# Mutating a nanobody against a pterin-binding domain-containing protein

The nanobody covers a surface of this pterin-binding domain-containing protein where helices meet strands and loops, with hydrophobic side chains lying among polar groups. All structures and binding outcomes here come from computation, not measurement.

Target: MVTKALFVRLEAKPGKEQEVEDFLMGGLPLVEQEPATIAWFGLKIAPSVYGIFDAFPDDAGRKAHLSGKVAEALMAKAPELFAHSPEIMNIDVLAAKLPS

Starting nanobody: QVQLVESGGGSVQAGGSLRLSCAASGRPVYAYEVAWFRQAPGKERENVAVIRAFSGNTYYAESVKGRFTISRDNAKNTVYLQMNSLKPEDTAVYYCAAKELSNYPSLRPEDYEYWGQGTQVTVSS

Numbering is sequential along each chain rather than by an antibody scheme. Each step mutates the working design, the best nanobody so far, and is judged against it.

## Step 1: S55K

Say whether S55K raises predicted binding.

Result: It doesn't; it lowers it sharply. Ser55 in CDR2 makes a backbone hydrogen bond to target Ser85, but with lysine the nanobody has no reliable placement. Lysine keeps that backbone, so its length or charge is the likelier problem.

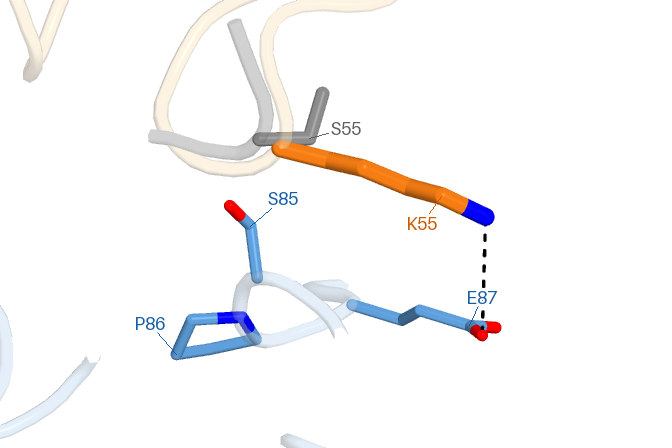
S55K near target Ser85, Pro86 and Glu87, with the old side chain gray, the new one orange and target residues blue. Here and below, any dashes link polar atoms that lie close in one sampled model; the text goes by what most predictions agree on, which may be fewer bonds.

## Step 2: Y30S + N57G + S102T

Good or bad for predicted binding: Y30S + N57G + S102T?

Result: Very bad, leaving the binding position uncertain. Tyr30 in CDR1 rests against target Met75, while the nanobody's Asn57 and Ser102 contribute little contact. Losing the ring is a plausible cause, though not isolated here.

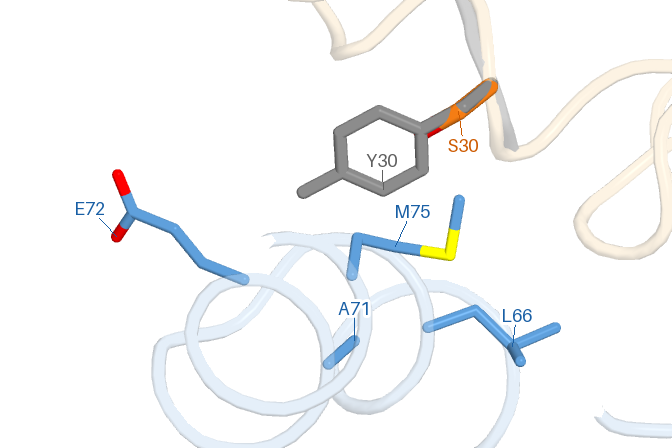
Y30S, overlaid on the earlier pose, near target Leu66, Ala71, Glu72 and Met75.

## Step 3: R27K + F54W + S55R

If the working design acquires R27K + F54W + S55R, which way does predicted binding move?

Result: Steeply downward, with no dependable complex. Arg27 in CDR1 normally hydrogen-bonds to target Ser67, and Phe54 in CDR2 lies against target Leu66, Met75 and Ile88. Tryptophan may crowd that patch, and arginine may repeat the trouble of Lys55.

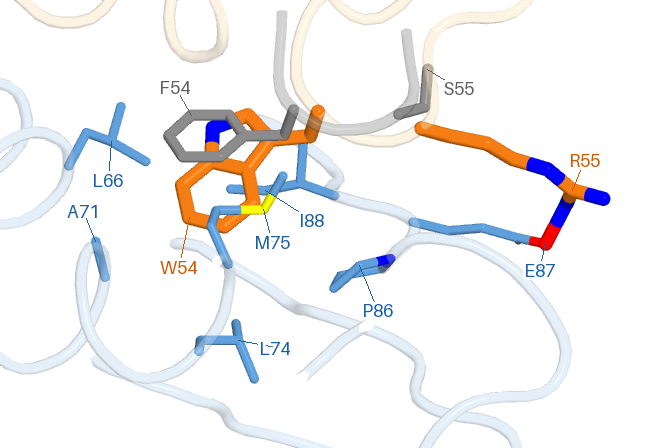
F54W and S55R near target Leu66, Met75, Pro86, Glu87 and Ile88.

## Step 4: L101E

Is the L101E variant expected to keep, gain or lose binding?

Result: It is likely to lose a great deal, and its placement is unresolved. Leu101 in CDR3 contacts target Leu66, Ile88 and Asn90, with a backbone hydrogen bond to the last. Glutamate probably pays heavily for bringing a charge into these largely hydrophobic surroundings.

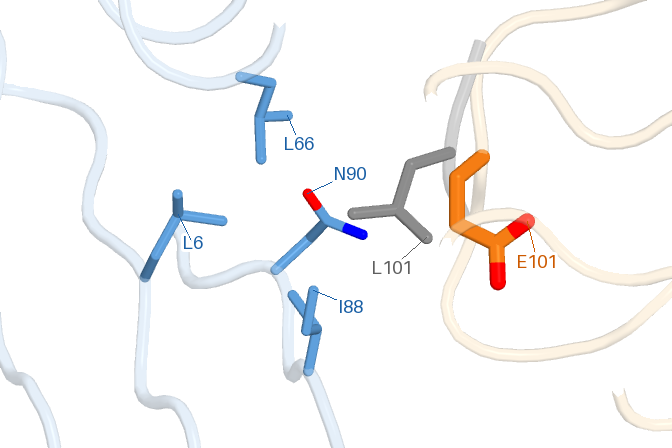
L101E near target Leu6, Leu66, Ile88 and Asn90.

## Step 5: R27Y + F54I + E100W

Characterise the predicted binding outcome of R27Y + F54I + E100W.

Result: Improved binding, and this becomes the working design. Tyr27 replaces arginine's hydrogen bond to target Ser67 with one to the target's Lys63 backbone, and lies against both residues. Trp100 in CDR3 gives up glutamate's salt bridge to Lys63 but covers that lysine and target Leu66.

Ile54 retains target Met75 and Ile88. Both it and the nanobody's Leu101 lose Leu66, whose backbone now hydrogen-bonds to the nanobody's Tyr30. Aromatic rings may suit the hydrocarbon stem of Lys63, but the three mutations share the credit.

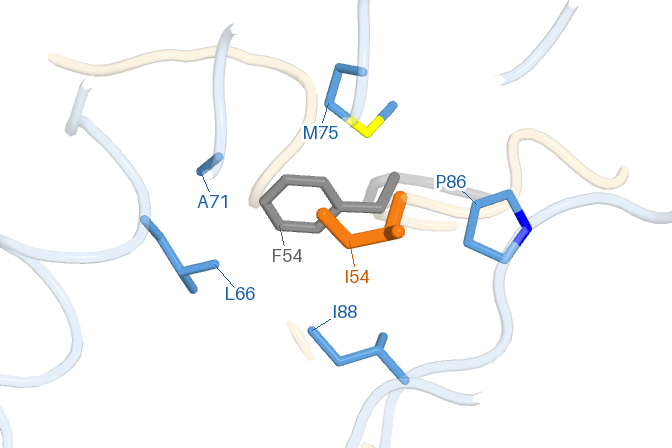
F54I near target Leu66, Ala71, Met75, Pro86 and Ile88.

## Step 6: Y27R + Y30F + I54F

Say whether Y27R + Y30F + I54F raises predicted binding.

Result: It doesn't; it lowers it greatly, and no clear arrangement emerges. Two mutations restore starting residues, while Y30F removes the hydroxyl that probably bonds to the target's Leu66 backbone. That loss is suspect, although Tyr27's bond to target Lys63 goes too.

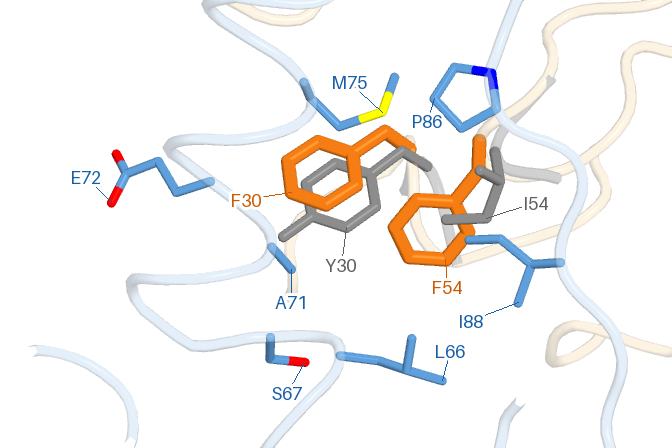
I54F and Y30F near target Leu66, Glu72, Met75 and Ile88.

## Step 7: Y27F

Good or bad for predicted binding: Y27F?

Result: Neither, so Tyr27 stays. Phenylalanine loses the hydrogen bond and packing at target Lys63 and only grazes target Ser67. Meanwhile Ile54 reaches target Pro86 and Trp100 reaches target Arg62, which may compensate. This hydroxyl appears dispensable.

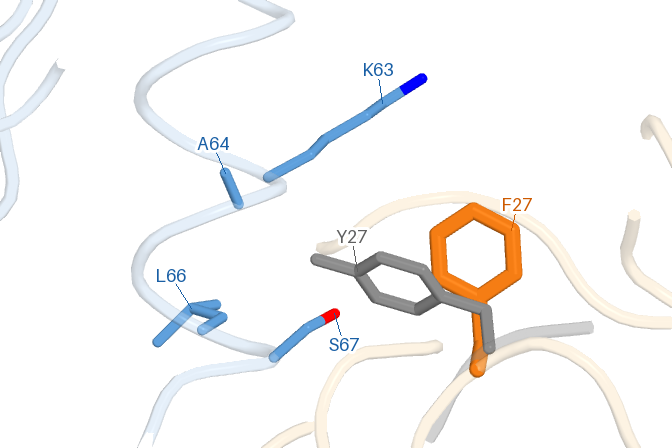
Y27F near target Lys63, Ala64, Leu66 and Ser67.

## Step 8: Y30N

If the working design acquires Y30N, which way does predicted binding move?

Result: Far downward, and the nanobody's position becomes uncertain. Asparagine can hydrogen-bond, but is probably too short to reach the target's Leu66 backbone and cover Met75 as tyrosine does. This lone mutation shows that position 30 matters.

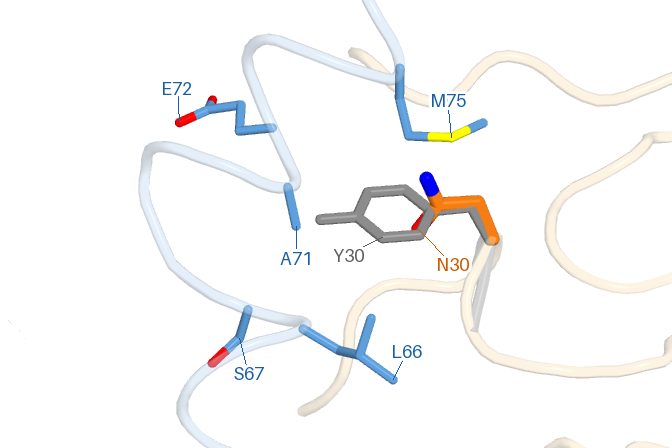
Y30N, overlaid on the earlier pose, near target Leu66, Ala71, Glu72 and Met75.

## Step 9: Y30W + S55L + N103H

Is Y30W + S55L + N103H expected to keep, gain or lose binding?

Result: A large loss is likely, with no trustworthy placement. Tryptophan lacks Tyr30's hydroxyl, leucine enlarges position 55, and histidine replaces the CDR3 asparagine that hydrogen-bonds to the target's Asn90 backbone. Any of these bulkier residues could be responsible.

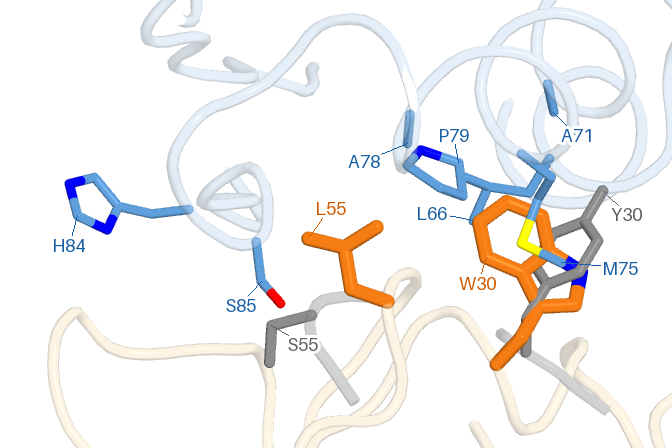
Y30W and S55L near target Leu66, Met75, His84 and Ser85.

## Step 10: Y30D + I54A + L101T

Characterise the predicted binding outcome of Y30D + I54A + L101T.

Result: Severely impaired binding, without a settled complex. The original side chains cover target Met75 and Ile88 between them. Smaller or more polar replacements probably strip away that hydrophobic contact.

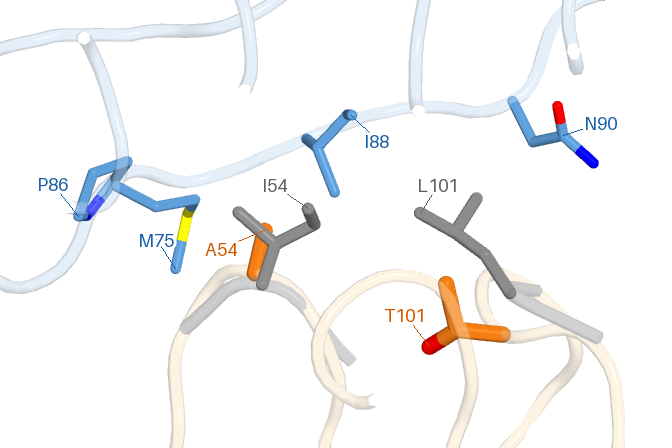
L101T and I54A, overlaid on the earlier pose, near target Met75, Pro86, Ile88 and Asn90.

## Step 11: P28R + S55T + N103Q

Say whether P28R + S55T + N103Q raises predicted binding.

Result: It doesn't; it lowers it sharply, leaving the geometry unclear. Pro28 rests on target Ser67 and may stiffen CDR1. Threonine adds a branch at position 55, and glutamine may overshoot Asn103's partner, the target's Asn90 backbone. Their effects cannot be separated.

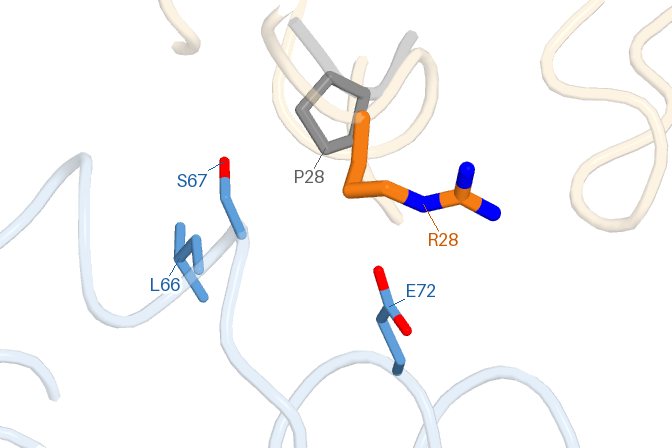
P28R near target Leu66, Ser67 and Glu72.

## Step 12: P28L + I54V + N103L

Good or bad for predicted binding: P28L + I54V + N103L?

Result: Very bad, with no reliable docking. Leu103 has no side-chain hydrogen bond to offer target Asn90, Val54 has less reach toward target Met75 and Ile88, and Leu28 lacks proline's rigidity. Each may contribute.

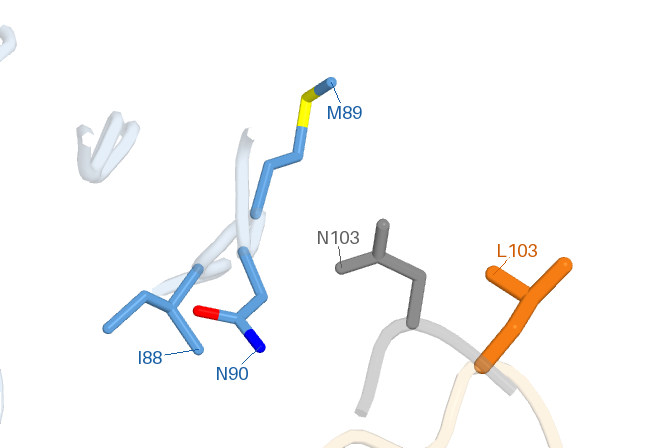
N103L, overlaid on the earlier pose, near target Ile88, Met89 and Asn90.

## Step 13: G56E + K99R + Y104F

If the working design acquires G56E + K99R + Y104F, which way does predicted binding move?

Result: Upward, and all three mutations are kept. In CDR2, Gly56 has no lasting contact, whereas Glu56 lies against target Ser85 and takes over the backbone hydrogen bond from Ser55. Positions 99 and 104 in CDR3 make no persistent target contact before or after. They could still influence loop shape, so Glu56 cannot claim the gain alone.

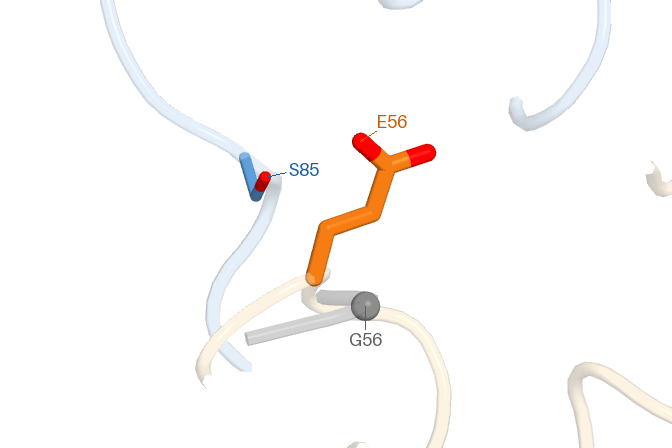
G56E beside target Ser85.

## Step 14: Y32L

Is the Y32L variant expected to keep, gain or lose binding?

Result: It is likely to gain, and it becomes the working design. Tyr32 in CDR1 only brushes target Lys63, and leucine makes no stable contact. The nanobody's Tyr30 gains a hydrogen bond to the target's Glu72 backbone, while Trp100 loses target Leu66. The benefit seems indirect, perhaps because a smaller side chain lets CDR1 settle differently.

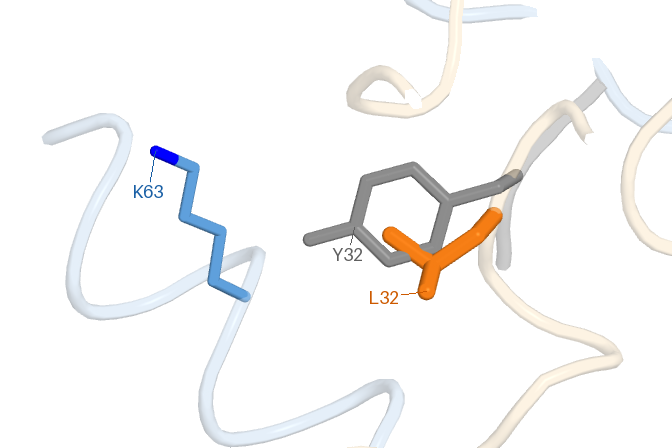
Y32L near target Lys63.

## Step 15: Y27R + I54F + W100E

Characterise the predicted binding outcome of Y27R + I54F + W100E.

Result: Impaired binding, so this reversal of step 5 is discarded. Arg27 regains its hydrogen bond to target Ser67, and Glu100 its salt bridge to target Lys63. Phe54 adds target Leu66 and Ala71 but loses Pro86.

The nanobody's Tyr30, however, loses contact with Ala71 and its bonds to the target's Leu66 and Glu72 backbones. Phenylalanine may compete for the space tyrosine needs, though this combination cannot establish that.

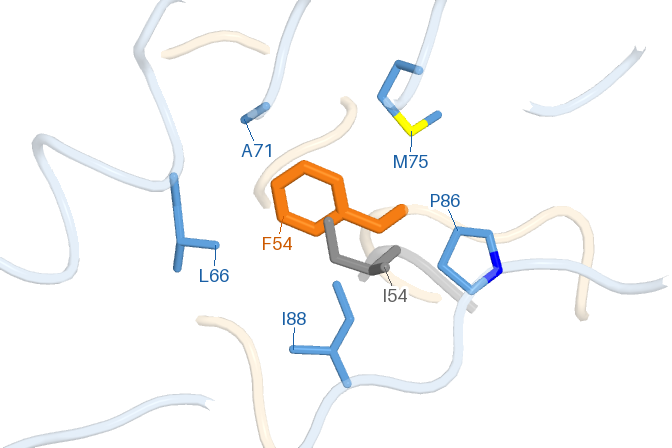
I54F near target Leu66, Ala71, Met75, Pro86 and Ile88.

## Step 16: P28A + L101E + S102N

Say whether P28A + L101E + S102N raises predicted binding.

Result: It doesn't; it lowers it greatly, and the placement is again doubtful. Pro28's ring is lost from beside target Ser67, and Ser102 only skims target Asn90 to begin with. Glutamate near target Ile88, damaging alone in step 4, could suffice to explain the drop.

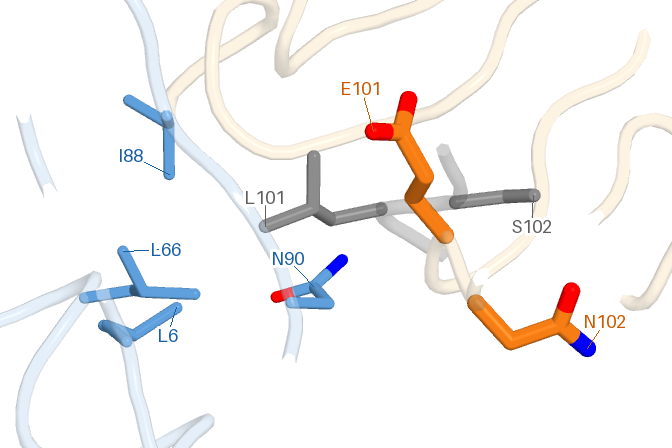
L101E and S102N near target Leu6, Leu66, Ile88 and Asn90.

## What this target wants

The best design comes from step 14 and carries R27Y + Y32L + F54I + G56E + K99R + E100W + Y104F. Its interface is modelled with confidence, and its predicted binding is far better than the start's.

Final nanobody: QVQLVESGGGSVQAGGSLRLSCAASGYPVYALEVAWFRQAPGKERENVAVIRAISENTYYAESVKGRFTISRDNAKNTVYLQMNSLKPEDTAVYYCAARWLSNFPSLRPEDYEYWGQGTQVTVSS

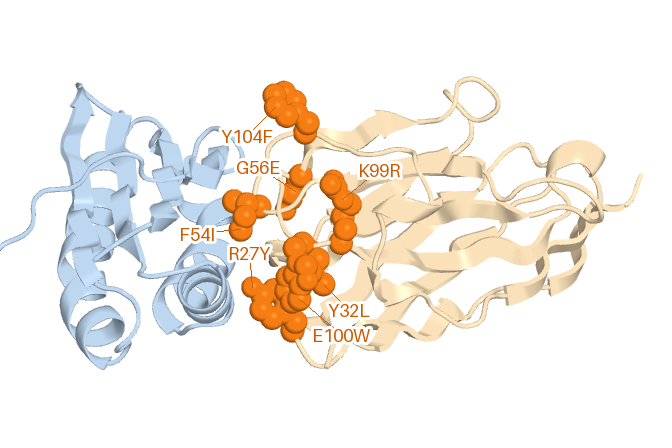
The final complex, with the target pale blue, the nanobody pale orange and side chains that differ from the start as orange spheres.

The predictions favor tyrosine at nanobody position 30, covering target Ala71 and Met75 while hydrogen-bonding to the Leu66 and Glu72 backbones. They favor hydrophobic side chains around target Ile88: Ile54, which also meets Met75 and Pro86, and Leu101, which also meets Asn90.

Near target Lys63, aromatics at nanobody positions 27 and 100 are preferred to the starting charges, at least together with Ile54. Phenylalanine serves about as well as tyrosine at 27, and leucine beats tyrosine at 32. Pro28 against target Ser67 and Asn103 against target Asn90 are worth keeping, although neither is tested alone.

The predictions argue most clearly against glutamate at 101, asparagine at 30 and lysine at 55. More tentatively, they discourage any replacement of Tyr30 or enlargement of Ser55, since every variant with such a mutation fares far worse.